# Designing an antibody against the carrier domain of linear gramicidin synthase subunit A

The surface this antibody covers is a patch of helices and connecting loops, where aromatic and aliphatic side chains lie among polar and acidic ones. It belongs to the carrier domain of linear gramicidin synthase subunit A from *Brevibacillus parabrevis*. All structures and binding outcomes here are computed predictions, not measurements.

Target sequence: APRTELEATLAHIWGEVLGIERIGIRDNFFELGGDSIKGLQIASRLQRINWTMVINHLFLYPTIEQIAPFVTSEQ

Starting antibody Fv: VH: EVQLVQSGAEVKKPGSSVKVSCKASGGSFSKGMTSWVRQAPGQGLEWMGAIIPLPGNINYAQKFQGRVTITADESTSTAYMELSSLRSEDTAVYYCARLEPDQPLSLYWGQGTLVTVSS VL: NFMLTQPHSVSESPGKTVTISCTRSSGSITSIFVQWYQQRPGSAPTTVIYEGTKRPSGVPDRFSGSIDSSSNSASLTISGLKTEDEADYYCQSFEGSTTTDVFGGGTKLTVL

Structure prediction before any mutation:
Amino acid sequence: APRTELEATLAHIWGEVLGIERIGIRDNFFELGGDSIKGLQIASRLQRINWTMVINHLFLYPTIEQIAPFVTSEQ
Amino acid sequence: EVQLVQSGAEVKKPGSSVKVSCKASGGSFSKGMTSWVRQAPGQGLEWMGAIIPLPGNINYAQKFQGRVTITADESTSTAYMELSSLRSEDTAVYYCARLEPDQPLSLYWGQGTLVTVSS
Amino acid sequence: NFMLTQPHSVSESPGKTVTISCTRSSGSITSIFVQWYQQRPGSAPTTVIYEGTKRPSGVPDRFSGSIDSSSNSASLTISGLKTEDEADYYCQSFEGSTTTDVFGGGTKLTVL
């Protein structure tokens, strides 16, 4: 379960893009059917709310729990 | 700018173990991925496993599960691959290769370490 | 995991063009996850194409990469072949679910 506002936001946006109702913070993006196109869609949605997620990080850190420390907020 | 320097060639007897080191300079050692890839004489590249020290991810190829151990020492920016129960078919050049988190997903390669297993 | 299939060997004359294919067995091939490496005998691999189509600094523009989503394949094209291009070439990609490097079987290029 999400433990922070960022993890909850990531879970929500991942769910919308992947078409999955519930996303656990230890679920692997690529095992859930993610790909680079869907990763870019997630990054775009996050950017609109002032969060930056880099798609290369998604490959290296494919769960919400792992990638959350690398998602940045500016402005 | 990332450079990887591996330990020197080794000659080993069957049944023994070898531990190859890979010292990184430049880049973000702990946040990047270090992979180990071997190449037997005249053969292609064979992925063995990888480590990302932060957040601590370690993955092994199924073929090597139980025989390979990959570790990292963050204080020296050095990754290690240990292969046990060596056989003659383990004779190969062993490469380390790195992905950096803030650079394109292209591997930087070490120079390779020849391990010869002979009776 | 998926496999990447390359022809075992290709050959062509100096000055001509060669294309080396790399077909992904399952899941969609995407350019951001495709690299090509050149390996000369006795040397470590070096990158000639990254992210499907991009050249690192120092790689001649006669090396080019492309993706064909309809055949689920990547291609490395080398035009104006020189004898120094004679090497083994590997495509490489990533399996995200296990954070794994996946290599093609390699293609020996002979320049005659």

Numbering is sequential along each chain. Binder residues always carry VH or VL, and residues without a prefix are the target's. At the start, the VH loops meet N56, H57, F59, L60, Y61, Q66 and F70, while CDR-L3 rests against F59. Each variant is built on and compared with the reference, the best design so far.

## VL G96T/T99K

What happens when CDR-L3 takes two larger side chains?

Result: VL G96T/T99K is predicted to be very harmful. In the reference, VL G96 grazes N28, F30 and F59, and VL T99 packs against F59. The variant has no reliable pose, so crowding near F59 is only a guess. The starting design remains the reference.

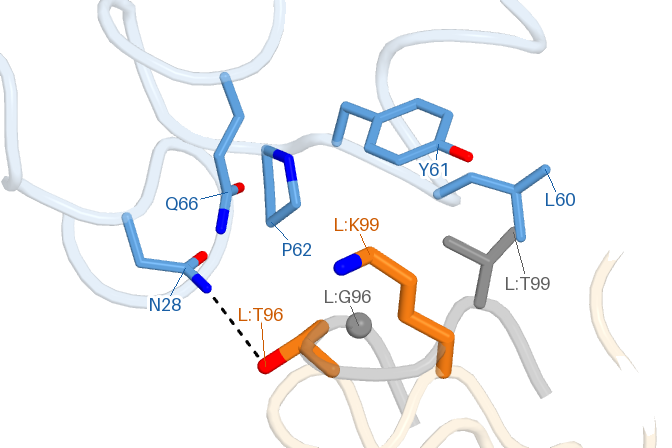
VL G96T/T99K with target N28, L60, Y61 and P62, showing old side chains in gray, new ones in orange and target residues in blue. These views use one predicted model apiece and draw its polar contacts as dashes; the text goes by what most predictions agree on, which may be fewer bonds.

## VH P55I and VL T30S

How does an isoleucine in CDR-H2 fare alongside a serine in CDR-L1?

Result: VH P55I with VL T30S is predicted to be helpful and becomes the reference. The isoleucine packs against Y61 and Q66, as the proline did. The serine hydrogen-bonds to S36, which the threonine only brushed. VH M33 also gains packing on F59, and VL I32 on I55. Both chains may fit more closely, but neither change can take sole credit.

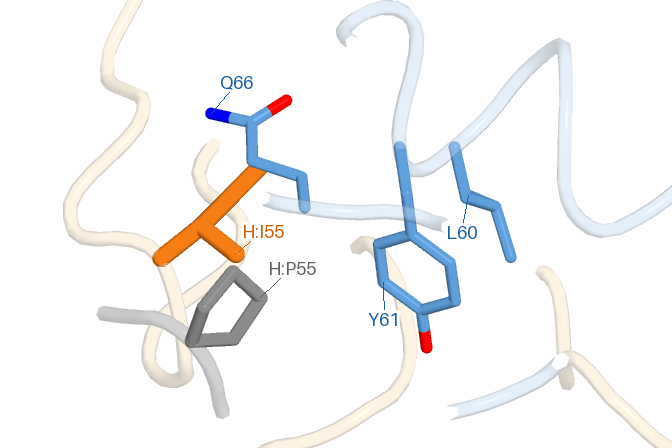
VH P55I with target L60, Y61 and Q66.

## VH Q103L/P104S and VL F94L/S97G

What follows from changing CDR-H3 and CDR-L3 together?

Result: These four changes are predicted to be slightly helpful, and all are carried forward. VH Q103L gives up a backbone hydrogen bond to N56, while VH position 104 still only skims that residue. VL L94 keeps the packing on F59, suggesting that an aliphatic side chain suffices there. VL S97G loses packing on F30.

Nearby, VH M33 and VH L99 now lean on L60 and leave F59, and the backbone bond of VH P101 moves from H57 to N56. The small gain cannot be traced to one change.

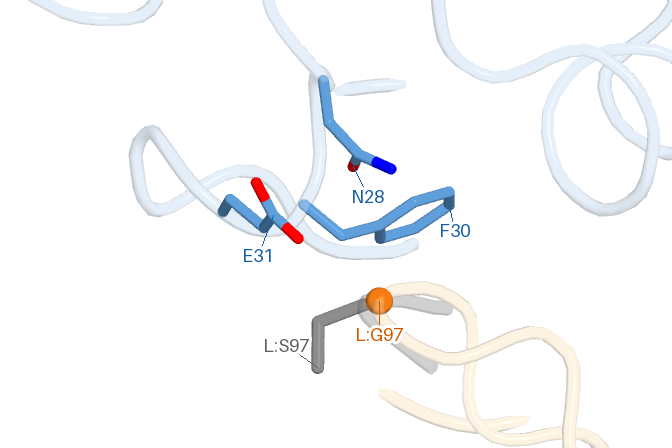
VL S97G with target N28, F30 and E31.

## VH P101L and VL G96F

What if a proline and a glycine give way to larger hydrophobic residues?

Result: The pair is predicted to be very harmful and is dropped. In the reference, VH P101 packs against N56, H57 and L60 and bonds to N56 through its backbone, whereas VL G96 makes only glancing contacts. No dependable pose emerges to show which change matters.

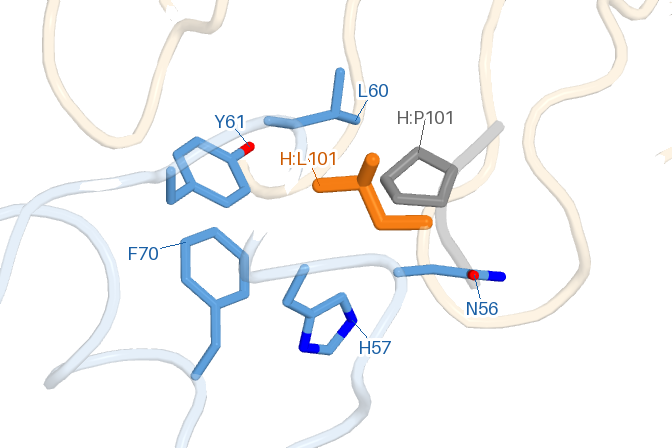
VH P101L with target N56, H57 and L60.

## VL S30L

How does leucine compare with serine at this CDR-L1 position?

Result: VL S30L is predicted to be harmless but brings no gain, so the reference stands. The backbone hydrogen bond to S36 gives way to faint contact with S36 and I37, and VL S31 loses its bond to D35. These polar contacts appear dispensable here.

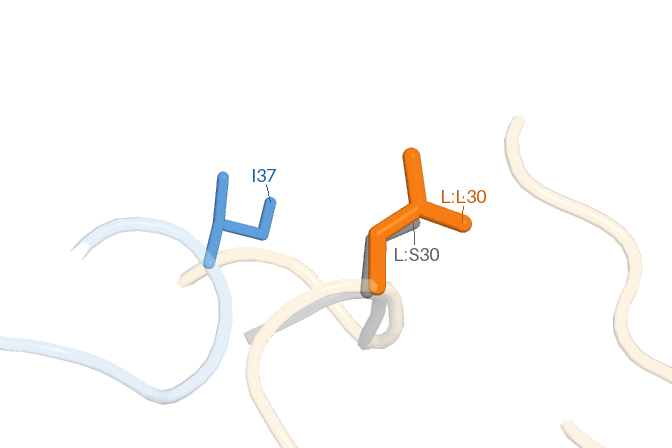
VL S30L with target I37.

## VH G32Y

What does a tyrosine do in place of this CDR-H1 glycine?

Result: On its own, VH G32Y is predicted to be very harmful, and it is not kept. The glycine lies just within reach of L60 and Y61, and with tyrosine the antibody cannot be placed confidently. The ring may lack room or distort the loop.

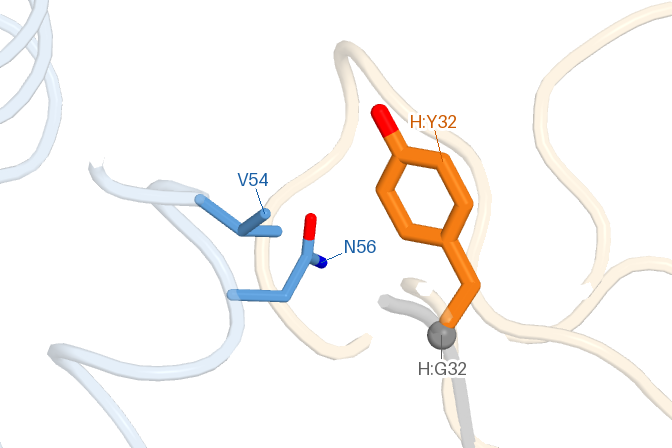
VH G32Y with target V54 and N56.

## VL I32T/F33Y

What comes of adding two hydroxyl groups to CDR-L1?

Result: VL I32T/F33Y is predicted to be harmless, leaving the reference unchanged. VL position 32 stays in marginal contact, and the tyrosine keeps the phenylalanine's packing on S36 and F59 but not on I55. Hydrogen bonds appear from VL E51 to N56 and from the VL G97 backbone to N28. Those from VH P101 to N56 and VL S31 to D35 disappear, so gains and losses may cancel.

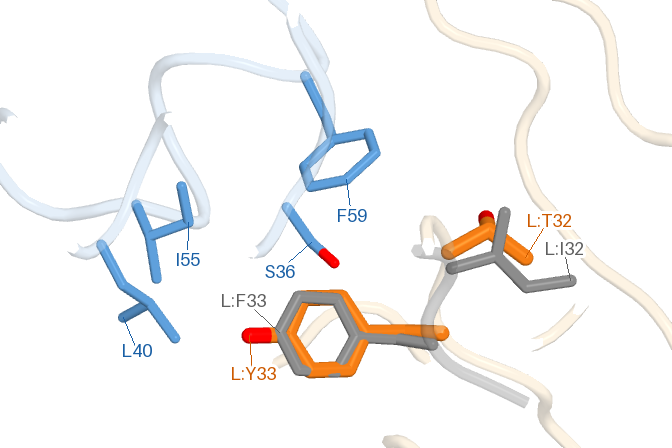
VL I32T/F33Y with target S36, L40, I55 and F59.

## VH K31L/P101I/L105H and VL T99I

How does the interface respond to changes across three loops?

Result: This combination is predicted to be very harmful and is discarded. In the reference, VH K31 bonds to Y61 through its backbone and packs on F70, VH P101 sits against N56, H57 and L60, and VH L105 covers N56 and F59. VL T99 just reaches F59. Without a trustworthy new pose, the cause stays unresolved.

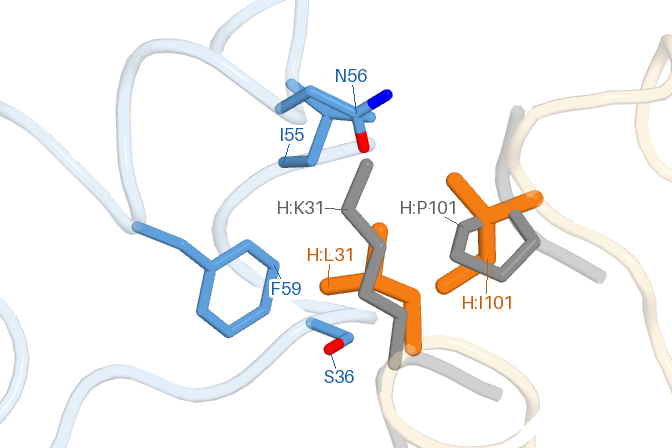
VH K31L/P101I with target S36, I55, N56 and F59.

## VH L54K/P101L and VL S30V/G96L

What happens when a lysine in CDR-H2 accompanies three aliphatic replacements?

Result: Together the changes are predicted to be very harmful, and none is kept. VH L54 had packed against Y61 and F70, aromatic residues that plausibly suit leucine better than a charged group. The proline on N56, H57 and L60, the serine bonded to S36 and the glycine near F30 are replaced too. The new pose is too uncertain to apportion blame.

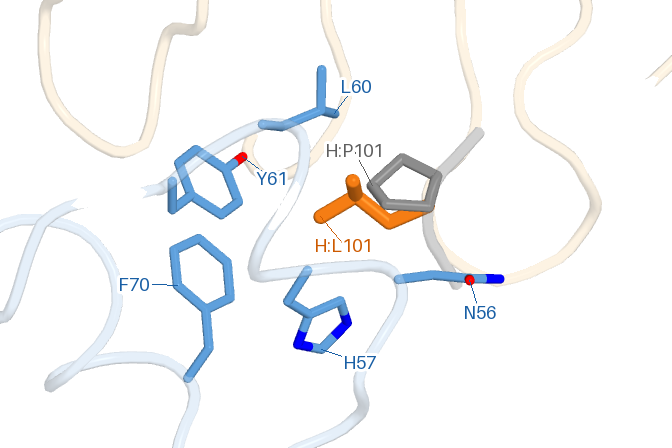
VH P101L with target N56, H57, L60, Y61 and F70.

## VH K31R/L103E and VL G52N/T100P

What do arginine and glutamate in VH do, combined with two VL changes outside the contact area?

Result: The set is predicted to be very harmful, so the reference holds. VH R31 keeps the lysine's contacts with Y61 and F70, and VH E103 gains a backbone bond to N56. Neither VL position touches the target steadily, before or after.

Elsewhere, VH P101 trades its N56 contacts for a bond to H57, VH M33 leaves L60, and VL G97 bonds to the F59 backbone. These mixed shifts do not explain so large a loss.

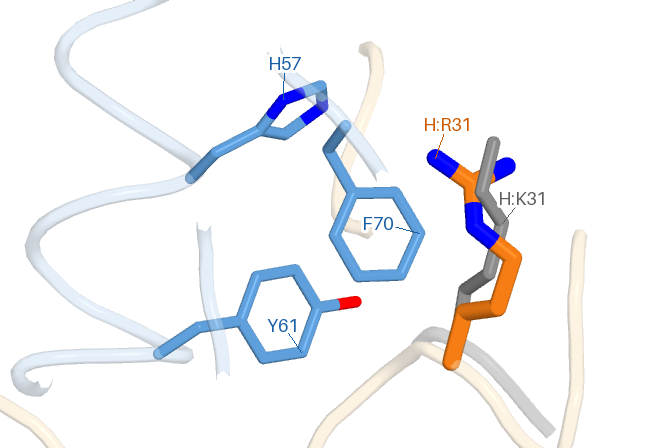
VH K31R with target H57, Y61 and F70.

## VH I52R

How does arginine compare with the CDR-H2 isoleucine that rests on L60?

Result: VH I52R is predicted to be helpful and enters the reference. The arginine still packs against L60 and adds a hydrogen bond to its backbone. The gain probably comes from this double role: the long hydrocarbon stem preserves nonpolar contact while the guanidinium tip donates to a backbone carbonyl.

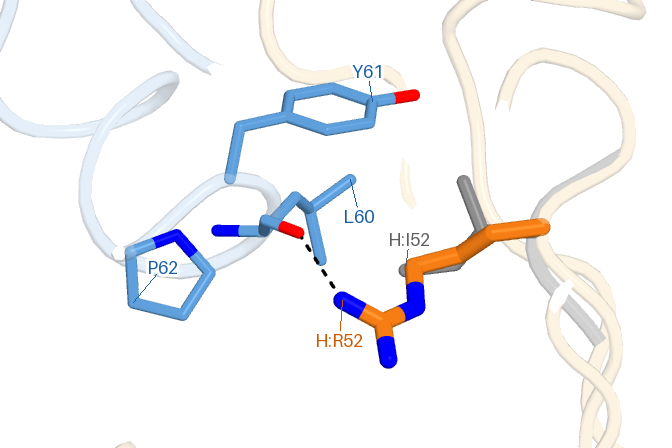
VH I52R with target L60, Y61 and P62.

## VH L105F and VL S30L

What is the effect of more hydrophobic bulk in CDR-H3 and CDR-L1?

Result: VH L105F with VL S30L is predicted to be very harmful and is set aside. The phenylalanine extends packing from N56 to I55 and F59, and VL L30 exchanges a backbone bond to S36 for packing on S36 and I37. Meanwhile VH P101 loses its hold on N56 and bonds to H57.

Since VL S30L alone is tolerated in an earlier reference, the phenylalanine is the likelier cause, perhaps by displacing CDR-H3. More contact need not mean a better fit.

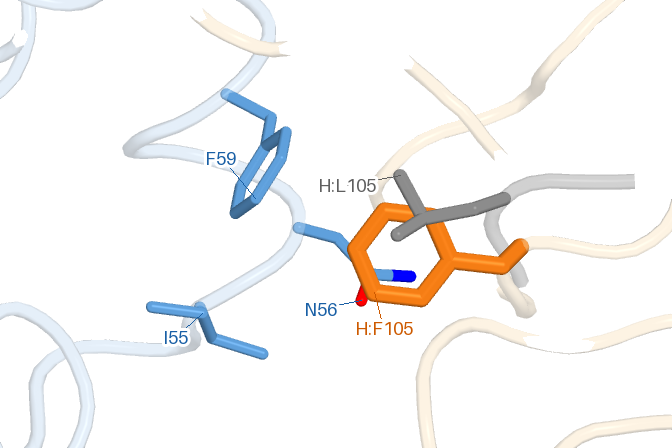
VH L105F with target I55, N56 and F59.

## VL I32T/G97L

What happens when CDR-L1 becomes more polar and CDR-L3 more hydrophobic?

Result: VL I32T/G97L is predicted to be harmless, without displacing the reference. VL T32 makes a backbone bond to S36, which the isoleucine hardly met. VL L97 packs on F30 and E31 in place of the glycine's backbone bond to N28, apparently an even trade.

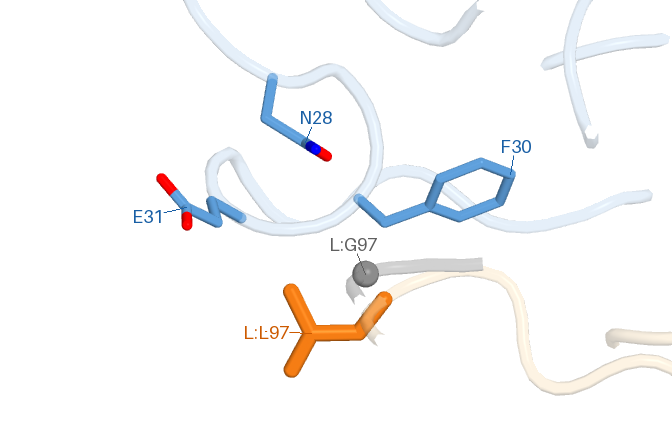
VL G97L with target N28, F30 and E31.

## VH R52F/P101H and VL F33S/G96Y

What if three positions gain aromatic rings and another loses one?

Result: The variant is predicted to be very harmful and goes no further. It replaces the arginine bonded to L60, the proline against N56, H57 and L60, the phenylalanine on S36 and F59, and a lightly touching glycine. No credible pose remains to separate their effects.

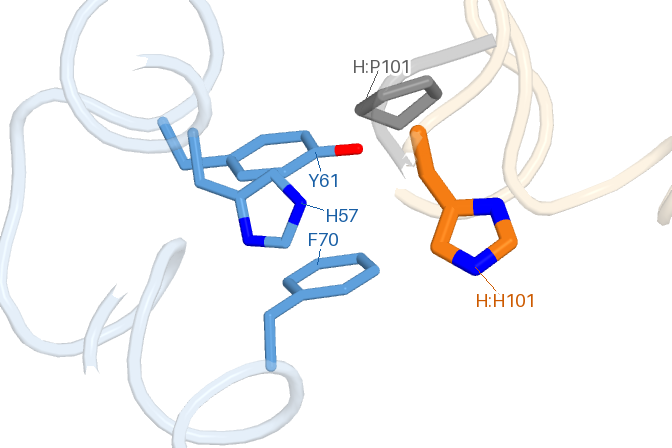
VH P101H with target H57, Y61 and F70.

## VH M33L and VL S31D

How do a leucine in CDR-H1 and an aspartate in CDR-L1 fare?

Result: This pair is predicted to be slightly harmful and is not adopted. VH L33 packs on L60 as the methionine did. VL D31 keeps the backbone bonds to S36 but replaces the serine's hydrogen bond to D35 with a close approach of like charges. Repulsion is a plausible cause, though VH I55 also loses its packing on Q66.

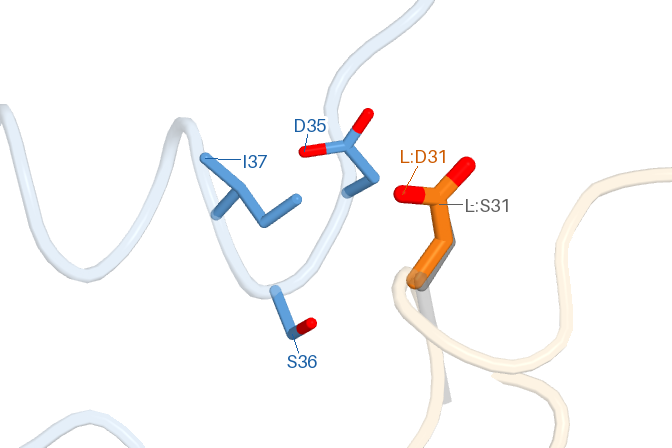
VL S31D with target D35, S36 and I37.

## VH G32S and VL G97S

What happens when two loop glycines become serines?

Result: The two changes together are predicted to be harmless, and the reference stays. VH S32 brushes L60 and Y61 just as glycine does, suggesting that tyrosine's problem there is size. VL S97 packs on F30 instead of bonding to N28.

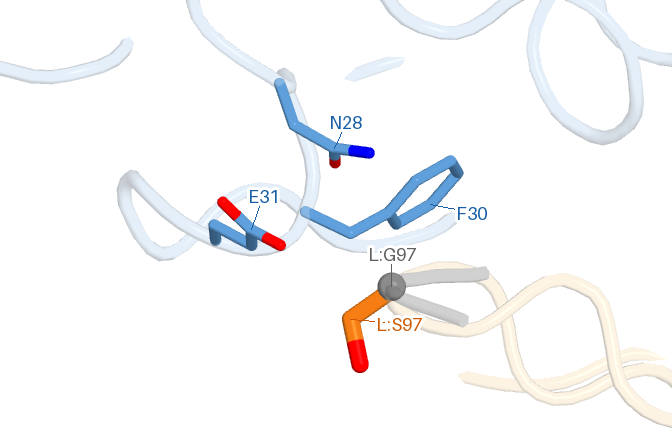
VL G97S with target N28, F30 and E31.

## VL G97S

What does the CDR-L3 serine do by itself?

Result: Alone, VL G97S is again predicted to be harmless, and it is not carried forward. Here it keeps the backbone bond to N28 while packing on F30, and VL T99 reaches L60. The added contacts bring no evident advantage.

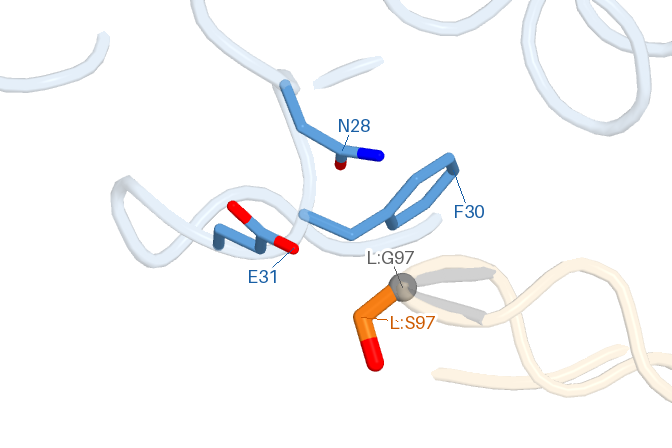
VL G97S beside target N28, F30 and E31.

## VL G96F/G97L

How do two bulky residues fare in place of adjacent CDR-L3 glycines?

Result: VL G96F/G97L is predicted to be harmless, and the reference is retained. VL F96 turns glancing contact into packing on F30 and F59, while VL L97 packs on F30 and E31. Backbone bonds to N28, S36 and N56 are lost, perhaps offsetting this.

VL position 96 can therefore accept a ring, at least in this setting. That makes VH P101L the stronger suspect in its earlier pairing with VL G96F.

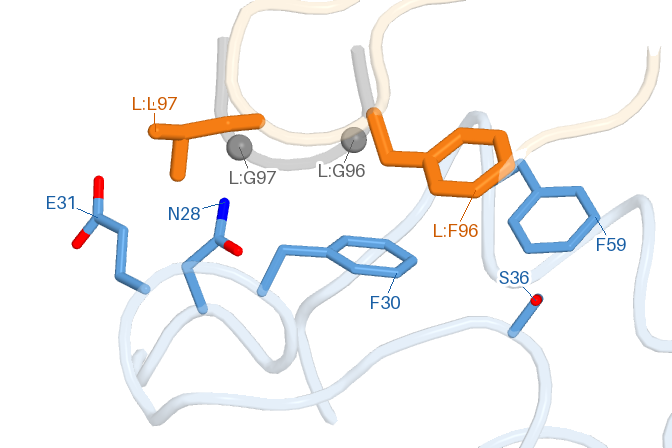
VL G96F/G97L with target N28, F30, E31 and F59.

## VH P101S

What does serine do in place of this CDR-H3 proline?

Result: VH P101S is predicted to be harmful, so the proline stays. The serine's backbone bonds to both N56 and H57, but the packing on N56, H57 and L60 is gone. New backbone bonds from VH E100 to N56 and VL I32 to S36 do not make up for it. Proline probably supplies both a compact nonpolar surface and a restrained loop, which would also fit the poor showing of variants with leucine, isoleucine or histidine here.

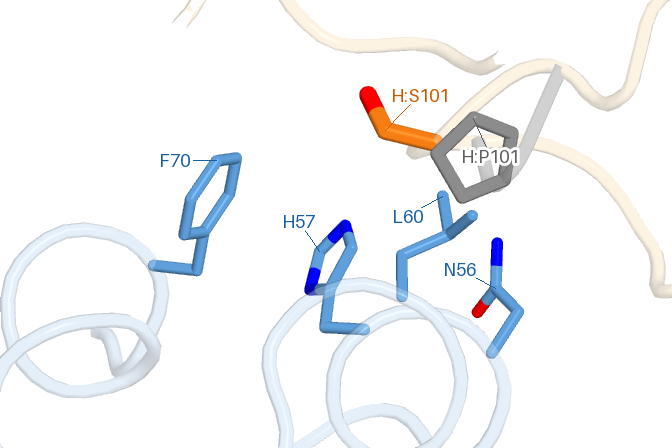
VH P101S with target N56, H57, L60 and F70.

## VH I52R/P55I/Q103L/P104S and VL T30S/F94L/S97G

The best design carries these seven changes. It is predicted to be a far better binder than the start, with moderate confidence in the modelled interface.

Final sequence: VH: EVQLVQSGAEVKKPGSSVKVSCKASGGSFSKGMTSWVRQAPGQGLEWMGAIRPLIGNINYAQKFQGRVTITADESTSTAYMELSSLRSEDTAVYYCARLEPDLSLSLYWGQGTLVTVSS VL: NFMLTQPHSVSESPGKTVTISCTRSSGSISSIFVQWYQQRPGSAPTTVIYEGTKRPSGVPDRFSGSIDSSSNSASLTISGLKTEDEADYYCQSLEGGTTTDVFGGGTKLTVL

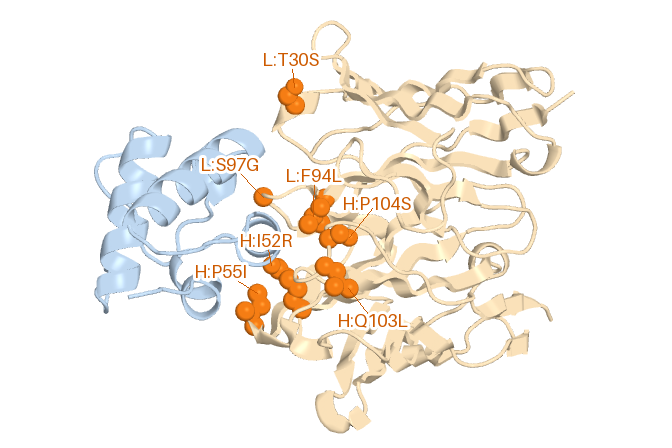
The whole final complex, with the target pale blue, the binder pale orange and side chains that differ from the start as orange spheres.

## What this target wants from a binder

The predictions favor nonpolar cover for F59, L60, Y61 and F70. VL F33 and VL L94 meet F59, VH M33 and VH L99 meet L60, VH L54 and VH I55 lie on Y61, and VH K31 joins VH L54 on F70. The clearest single preferences are proline at VH 101, against N56, H57 and L60, and arginine at VH 52, which both packs on L60 and bonds to its backbone.

Polar contacts surround this patch, with VH D102 bonding to H57 and the serines at VL 30 and VL 31 engaging S36 and D35. There is latitude at VL 30, VL 32 and VL 97, while tolerance at VL 96 appears to depend on the accompanying changes.

The predictions favor a small residue, glycine or serine, at VH 32, and argue against replacing VH P101. Less certainly, because these changes come paired with others, they also discourage a bulky ring at VH 105 and a negative charge at VL 31, next to D35.